User: The binder covers a stretch of helix, plus nearby loop and strand residues, on 50S ribosomal protein L9 from an uncultured Oscillibacter species.

Target: MEATADALNAKKNADAAASYKIEQEKAAARELKKVLESSPVKIFARAGTGGKLFGSVTTKEISEALKAQHNIDLPKNQLSLDEPIKGFGTFEAKAKLYSEITGTVFVQVFEEK

Starting minibinder: SFQEEALAGLSIPEQIRLTKINLRDNRRALREAEARLAEAQREDAAAGEPDEDIRAEIRNLQMKIVVLKRIIRAGKKFLARLLAQ

This is the structural model for those sequences.
């Protein structure tokens, strides 16, 4: 099989275009990571028995808070919690943003008065 | 931004042309990802039991759509700045 200069140039250009597209997507995901990590969400919840939450803070609530407070569109299925949030304080949710790019959402839970 | 760095050194008319092409290509990619997402969601709904491969694809497509929308927004802002020069 023989390659011509034109065929090698065409392959080089296609590879560069594919790489450009992937790198653009990665750059956008890294930008979103920086924005998320500087955008803590505030959630107000009622105290239940013993000063714990009546229920728990869900990824749906975190996703909704990101939209409401920071105008960040991040579906709840991109969010995960290592442990359920059942108390007041500061917690972390993980956000899957792209292959090998994970962000952290800081979640501040306050008592609703 | 990514495009500002990638296109630095080109004339303003060339930066405008390439930005319009990038926007067109990303809008097409968005439409394709949305179509595939709808198809994958139908496949997941029709499956007799959960299929992690399909569900992983759905999560990946949803995030790709989020990223593409941000790219398109940034590209529109960049184009507006170029046209104002």
């Amino acid at each position: 099989m023989e390659a011509t200069a034109d065929a090698l140039n065409a392959k080089k250009n296609a590879d560069a275009a594919a790489s450009y597209k992937i790198e653009q997507e990665k750059a956008a995901a890294r930008e979103l990571k920086k924005v998320l990590e500087s955008s803590p969400v505030k959630i107000f919840a009622r105290a239940g028995t013993g000063g714990k939450l009546f229920g728990s803070v869900t990824t749906k609530e975190i996703s909704e808070a990101l939209k409401a407070q920071h105008n960040i569109d991040l579906p709840k299925n991109q969010l995960s919690l290592d442990e359920p949030i059942k108390g007041f304080g500061t917690f972390e949710a993980k956000a899957k943003l792209y292959s090998e790019i994970t962000g952290t959402v800081f979640v501040q839970v306050f008592e609703e008065k | 931004s990514f495009q500002e760095e990638a296109l630095a050194g080109l004339s303003i008319p060339e930066q405008i042309r390439l930005t319009k092409i990038n926007l067109r290509d990303n809008r097409r990619a968005l439409r394709e990802a949305e179509a595939r997402l709808a198809e994958a969601q139908r496949e997941d709904a029709a499956a007799g039991e959960p299929d992690e491969d399909i569900r992983a694809e759905i999560r990946n497509l949803q995030m790709k759509i989020v990223v593409l929308k941000r790219i398109i927004r940034a590209g529109k802002k960049f184009l507006a700045r170029l046209l104002a020069q």

How do they fit together?

Advisor: All structures and binding outcomes here are computed predictions, not measurements. The binder's third helix lies across the target's Q24 to L32 and reaches target L74, P75, N77, Q78 and L97. Its first helix meets the target around Y20, and its second hydrogen-bonds to target Q24.

User: Quick check on N22M, K64E and V66P together: predicted gain, loss or wash?

Advisor: A loss. The binder shifts pose. M22 trades a hydrogen bond with target Q24 for contact with V35, E64 leaves the edge of target E25 for K42 and F110, and P66 loses target P75. Proline may disturb the third helix, though the mutations aren't separated. The starting design remains the current lead.

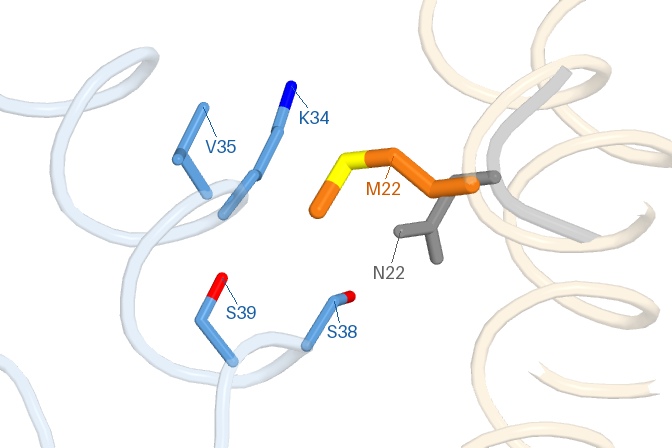
N22M near target K34, V35, S38 and S39, with the old binder laid onto the new pose; old side chains are gray, new ones orange and target residues blue. Throughout, dashed lines are the polar contacts of just the one model drawn; the text counts only contacts that most of the models share.

User: Is R70P predicted to bind more strongly than the current lead?

Advisor: No, far more weakly. Binder R70 rests against target L32, whereas the variant has no reliable placement. Proline lacks the backbone hydrogen a helix needs, so it probably damages the helix as well as removing that contact.

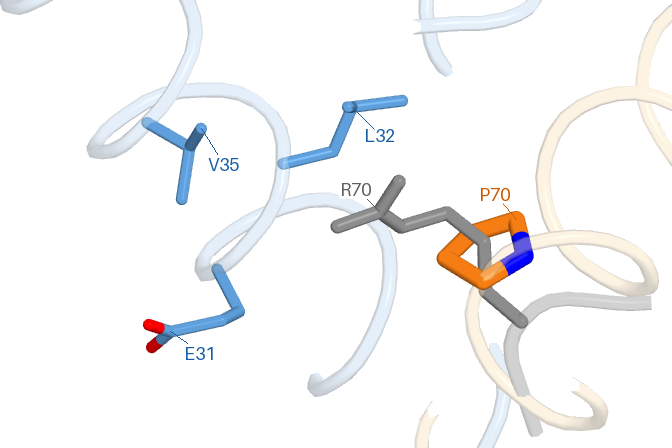
R70P with target E31, L32 and V35.

User: Tell me whether I71Y improves predicted affinity.

Advisor: No, it drops sharply. Binder I71 nestles against target Q24, E25 and A28, and with tyrosine the complex becomes uncertain. The ring is probably too bulky for a spot so close to the target helix.

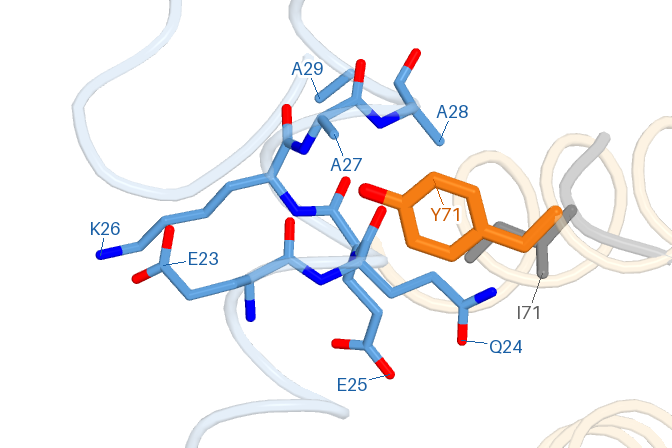
I71Y laid onto the earlier pose, with target residues E23 to A29.

User: L68D: gain, loss or wash?

Advisor: A large predicted loss. Binder L68 only grazes target E25, yet the variant finds no dependable binding position. Placing an acid near E25 may be costly in this design, but there are no new contacts to confirm that.

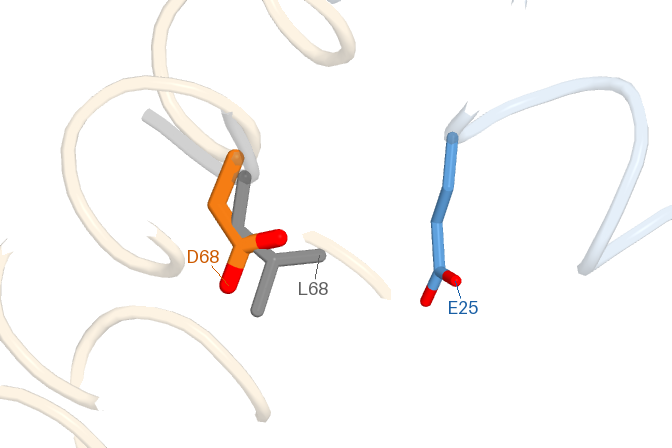
L68D with target E25.

User: Is V67I a stronger binder than the current lead?

Advisor: Yes, it is predicted to be stronger. Binder V67 touches target E25 and A29, and isoleucine keeps both while reaching A28. Its extra carbon seems to fill space over the small alanines. This design becomes the current lead.

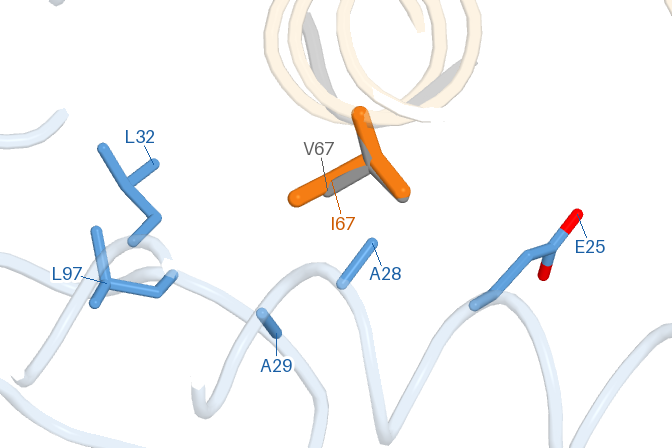
V67I with target E25, A28, A29, L32 and L97.

User: Do F2V, N22L and K64L together improve affinity?

Advisor: No, predicted affinity drops. Binder F2 spans target Y20, E23, Q24 and A27, while valine reaches only A27. L22 gives up the hydrogen bond to target Q24 and leans on Y20. L64 removes a positive charge near target K21 and touches E25. The lost ring and hydrogen bond plausibly outweigh that relief.

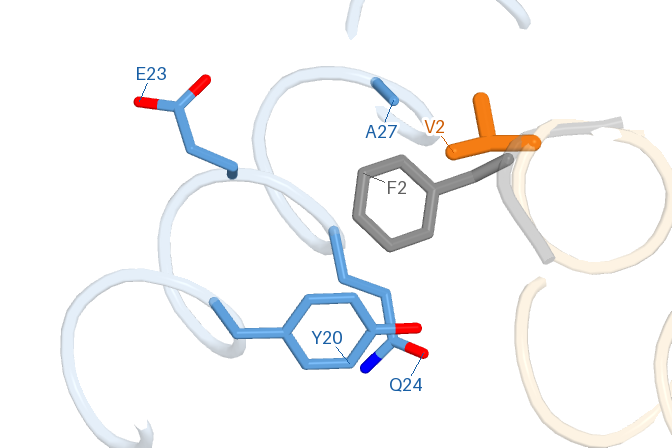
F2V with target Y20, E23, Q24 and A27.

User: Where does A6Y land: gain, loss or wash?

Advisor: A predicted wash. Alanine and tyrosine in this first-helix position both contact target Y20. The ring apparently fits but adds nothing useful, so the current lead keeps alanine.

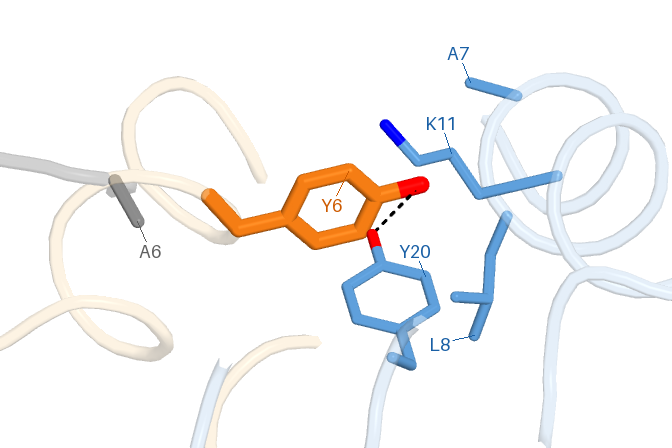
A6Y with target A7, L8, K11 and Y20.

User: Does the design with A6V, R70K and I71V bind more strongly?

Advisor: No, it is predicted to be far weaker. Binder V6 still meets target Y20 and K70 still meets L32, but V71 falls short of A28. Binder N22 gains contact with target Y20, and binder K64 moves clear of target K21. The gap over A28 is a suspect, though any of the mutations could contribute.

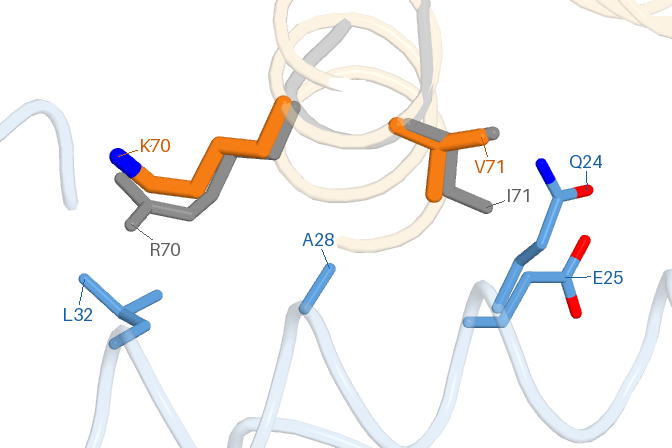
I71V and R70K with target Q24, E25, A28 and L32, the old binder laid onto the new pose.

User: Does the binder's A29M raise affinity?

Advisor: No, predicted affinity falls. This second-helix alanine just brushes target K21, and methionine presses against it. Binder K64 is no longer near that lysine, but binder N22 loses its hydrogen bond to target Q24. The added bulk may nudge the helix out of place.

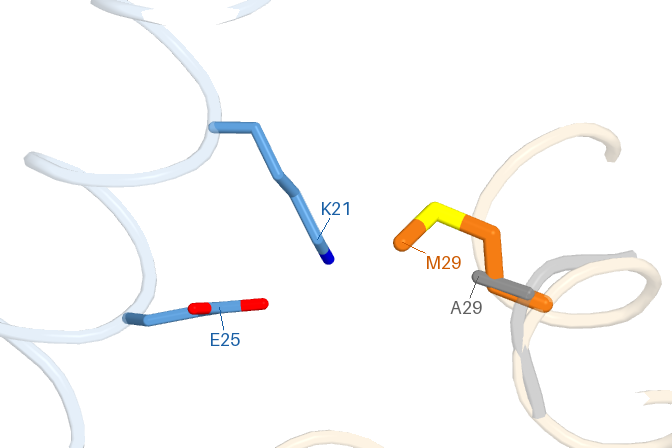
Binder A29M with target K21 and E25.

User: Q3N, R59E and L68D together: gain, loss or wash?

Advisor: A predicted gain, making this the current lead. Binder N3 skims target Q24, where glutamine also skimmed Y20. E59 keeps arginine's contact with target N77 and backbone hydrogen bond to Q78. D68 forms a salt bridge with target K21, despite sitting near the like-charged E25. New links also join binder N26 to target K21, binder K64 to target E25, and binder V66 to target D73.

L68D fares badly alone in the starting design, so its effect seems to depend on context, which now includes I67. The complementary charges around target K21 and E25 may explain the gain, but no single mutation can take the credit.

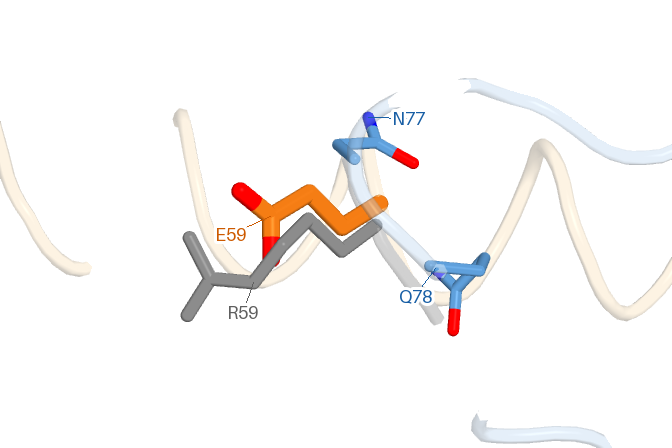
R59E with target N77 and Q78.

User: Is the design with N3F, E59L and I67M stronger than the current lead?

Advisor: No, weaker in the prediction. Binder F3 still only skims target Q24. L59 touches target Q78 but loses N77 and the backbone hydrogen bond. M67 keeps isoleucine's partners and adds target L97, while binder M63 shifts from target L74 toward K96 and Y98. Binder A6 and V66 lose target Y20 and D73, respectively. The longer reach may unsettle the surrounding fit.

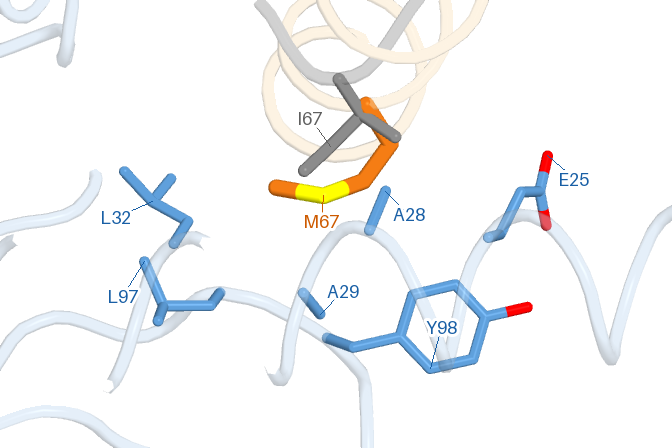
I67M with target E25, A28, A29, L32, L97 and Y98.

User: Tell me whether F2W, N26Q and I71V improve affinity.

Advisor: No, predicted affinity drops steeply. Binder W2 covers the same residues as phenylalanine. Q26 holds target Q24 but loses K21, and V71 again misses target A28. Also gone are binder A6's contact with target Y20, binder N22's hydrogen bond to target Q24, and binder K64's salt bridge with target E25. The damage is too widespread to assign to one mutation.

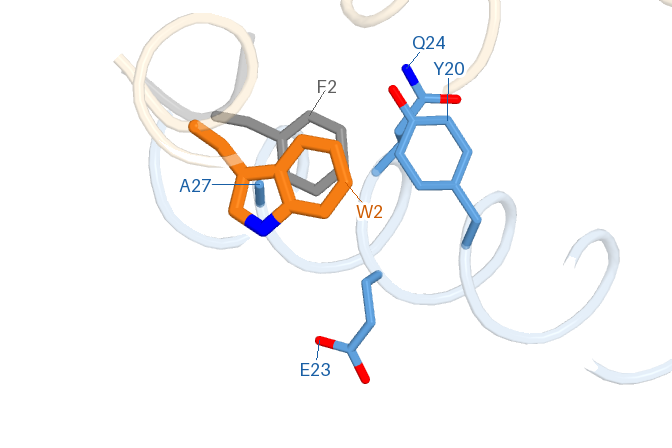
F2W with target Y20, E23, Q24 and A27.

User: Quick check on F2Y, E59V and R70K: gain, loss or wash?

Advisor: A large predicted loss. Binder Y2 and V59 preserve the old contacts, and binder N3 even gains hydrogen bonds to target Y20 and Q24. K70 stays against target L32 but lacks the salt bridge with E31 that arginine makes in the current lead. That may matter, though the contacts don't explain so large a drop.

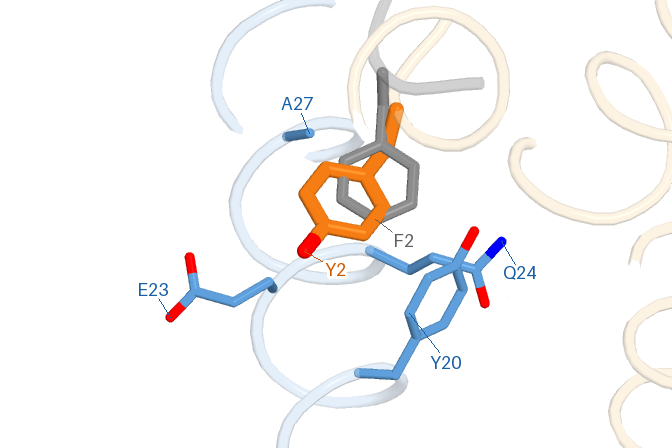
F2Y with target Y20, E23, Q24 and A27.

User: Is E59S a stronger binder than the current lead?

Advisor: No, they are predicted to be about equal. Serine keeps the backbone hydrogen bond to target Q78 and adds hydrogen bonds to N77 and Q78. Meanwhile, binder V66 loses target P75 and binder R70 loses its bridge to target E31. These changes may cancel, and a negative charge at binder position 59 looks dispensable. The current lead keeps E59.

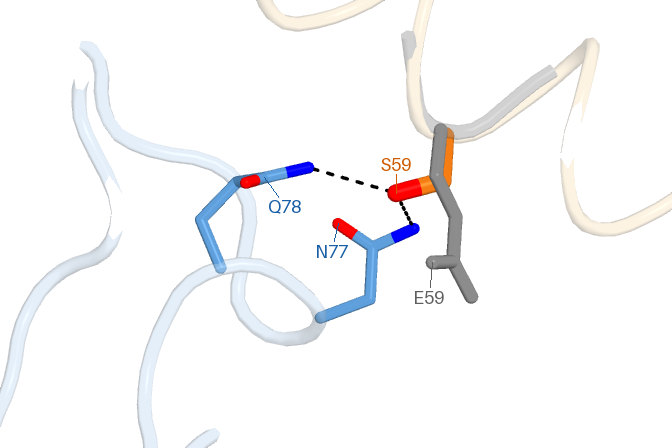
E59S with target N77 and Q78.

User: Does I71T improve affinity?

Advisor: No, predicted affinity declines. Threonine retains target Q24 but loses E25 and A28. Being smaller and more polar than isoleucine, it probably covers this part of the target helix poorly.

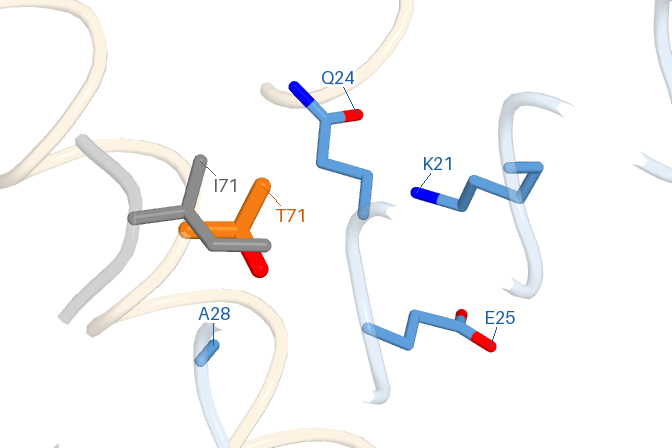
I71T with target K21, Q24, E25 and A28.

User: F2M, L7M and I67A: gain, loss or wash?

Advisor: A large predicted loss, with no trustworthy arrangement of the complex. The design removes binder F2's ring from the patch around target Y20, alters binder L7 at that patch's fringe, and shrinks binder I67 over target E25, A28 and A29. Since valine already does worse than isoleucine there, alanine probably leaves a gap, though the other mutations may contribute.

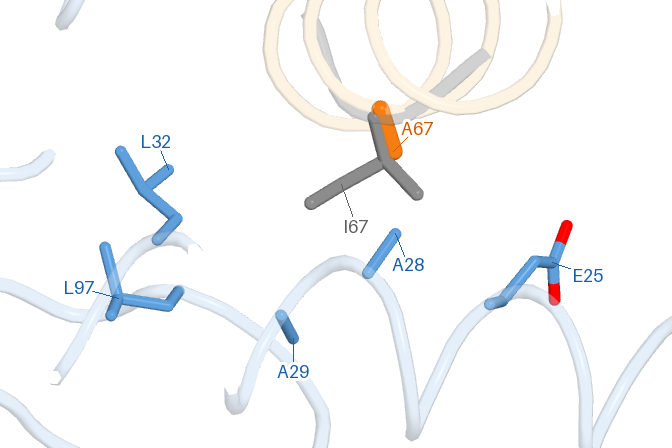
I67A laid onto the earlier pose, with target E25, A28, A29, L32 and L97.

User: Does combining N22F, E59R and M63R give a stronger binder?

Advisor: No, it is predicted to be much weaker, and its placement is uncertain. Phenylalanine cannot make binder N22's side-chain hydrogen bond to target Q24. Arginine at 59 restores the starting residue beside target N77 and Q78. Binder M63 sits among target L74, Q78 and L97, a largely greasy site where a charge is probably unwelcome. Their separate effects are unknown.

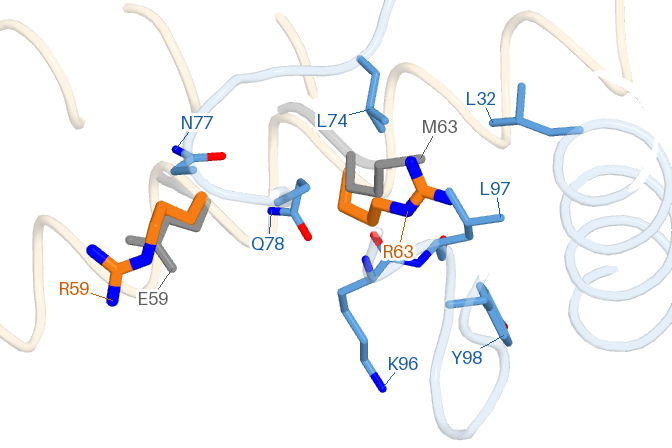
M63R and E59R laid onto the earlier pose, with target L32, L74, N77, Q78, K96, L97 and Y98.

User: Tell me whether Q62H improves affinity.

Advisor: No, predicted affinity holds steady. Binder Q62 hydrogen-bonds to target N77, while histidine merely brushes P75. Binder E59 picks up a hydrogen bond to target N77 and drops its backbone bond to Q78, so this polar edge seems able to rearrange. The current lead keeps Q62.

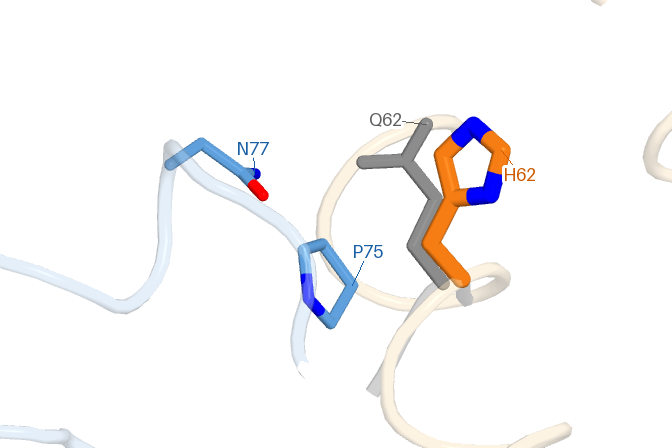
Q62H with target P75 and N77.

User: D68N: gain, loss or wash?

Advisor: A predicted loss. Asparagine hydrogen-bonds to target K21 and E25, but gives up aspartate's salt bridge with K21. Binder K64 moves away from target K21, and binder R70 loses its bridge to target E31. With so similar a shape, the result suggests that aspartate's charge is useful in this setting, even near target E25.

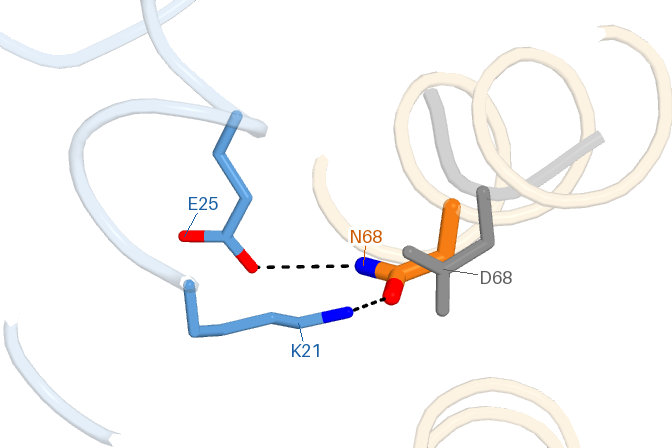
D68N with target K21 and E25.

User: Which design is best overall?

Advisor: The one carrying Q3N, R59E, V67I and L68D. It is predicted to bind far better than the starting design, and its interface is modelled with confidence.

Final sequence: SFNEEALAGLSIPEQIRLTKINLRDNRRALREAEARLAEAQREDAAAGEPDEDIRAEIENLQMKIVIDKRIIRAGKKFLARLLAQ

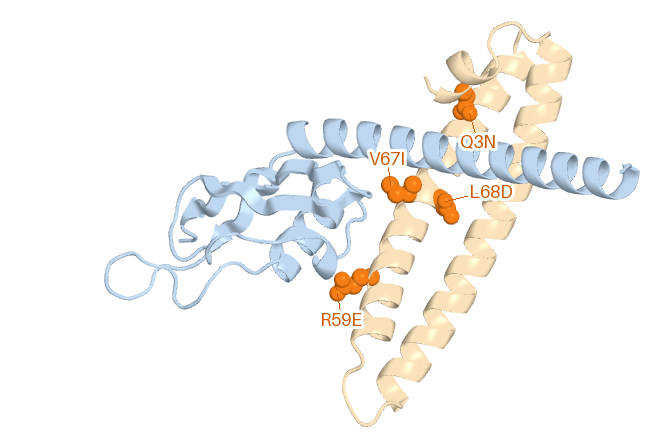
The final complex, with the target pale blue, the binder pale orange and the side chains that differ from the start as orange spheres.

User: What does this target want from a binder?

Advisor: The predictions favor an intact third helix with closely fitted hydrophobic side chains. Isoleucine suits binder positions 67 and 71, over the target's Q24, E25, A28 and A29. Smaller residues fare worse at both, as does tyrosine at 71. The best design also has binder M63 against target L74 and L97, and binder F2 across the Y20 patch, although neither is varied alone.

Around that core, the favored arrangement pairs binder D68 with target K21, binder K64 with target E25, and binder R70 with target E31 and L32. Binder N22 and N26 supply hydrogen bonds to target Q24. The aspartate needs the right surroundings, since it does poorly when added alone to the starting design.

Binder positions 6, 59 and 62 tolerate the single substitutions tried, without a predicted gain. The predictions argue against proline in the third helix and methionine at binder position 29, and more tentatively against lysine at 70 or a charge at 63. Above all, they disfavor disturbing the fit at binder positions 67 and 71.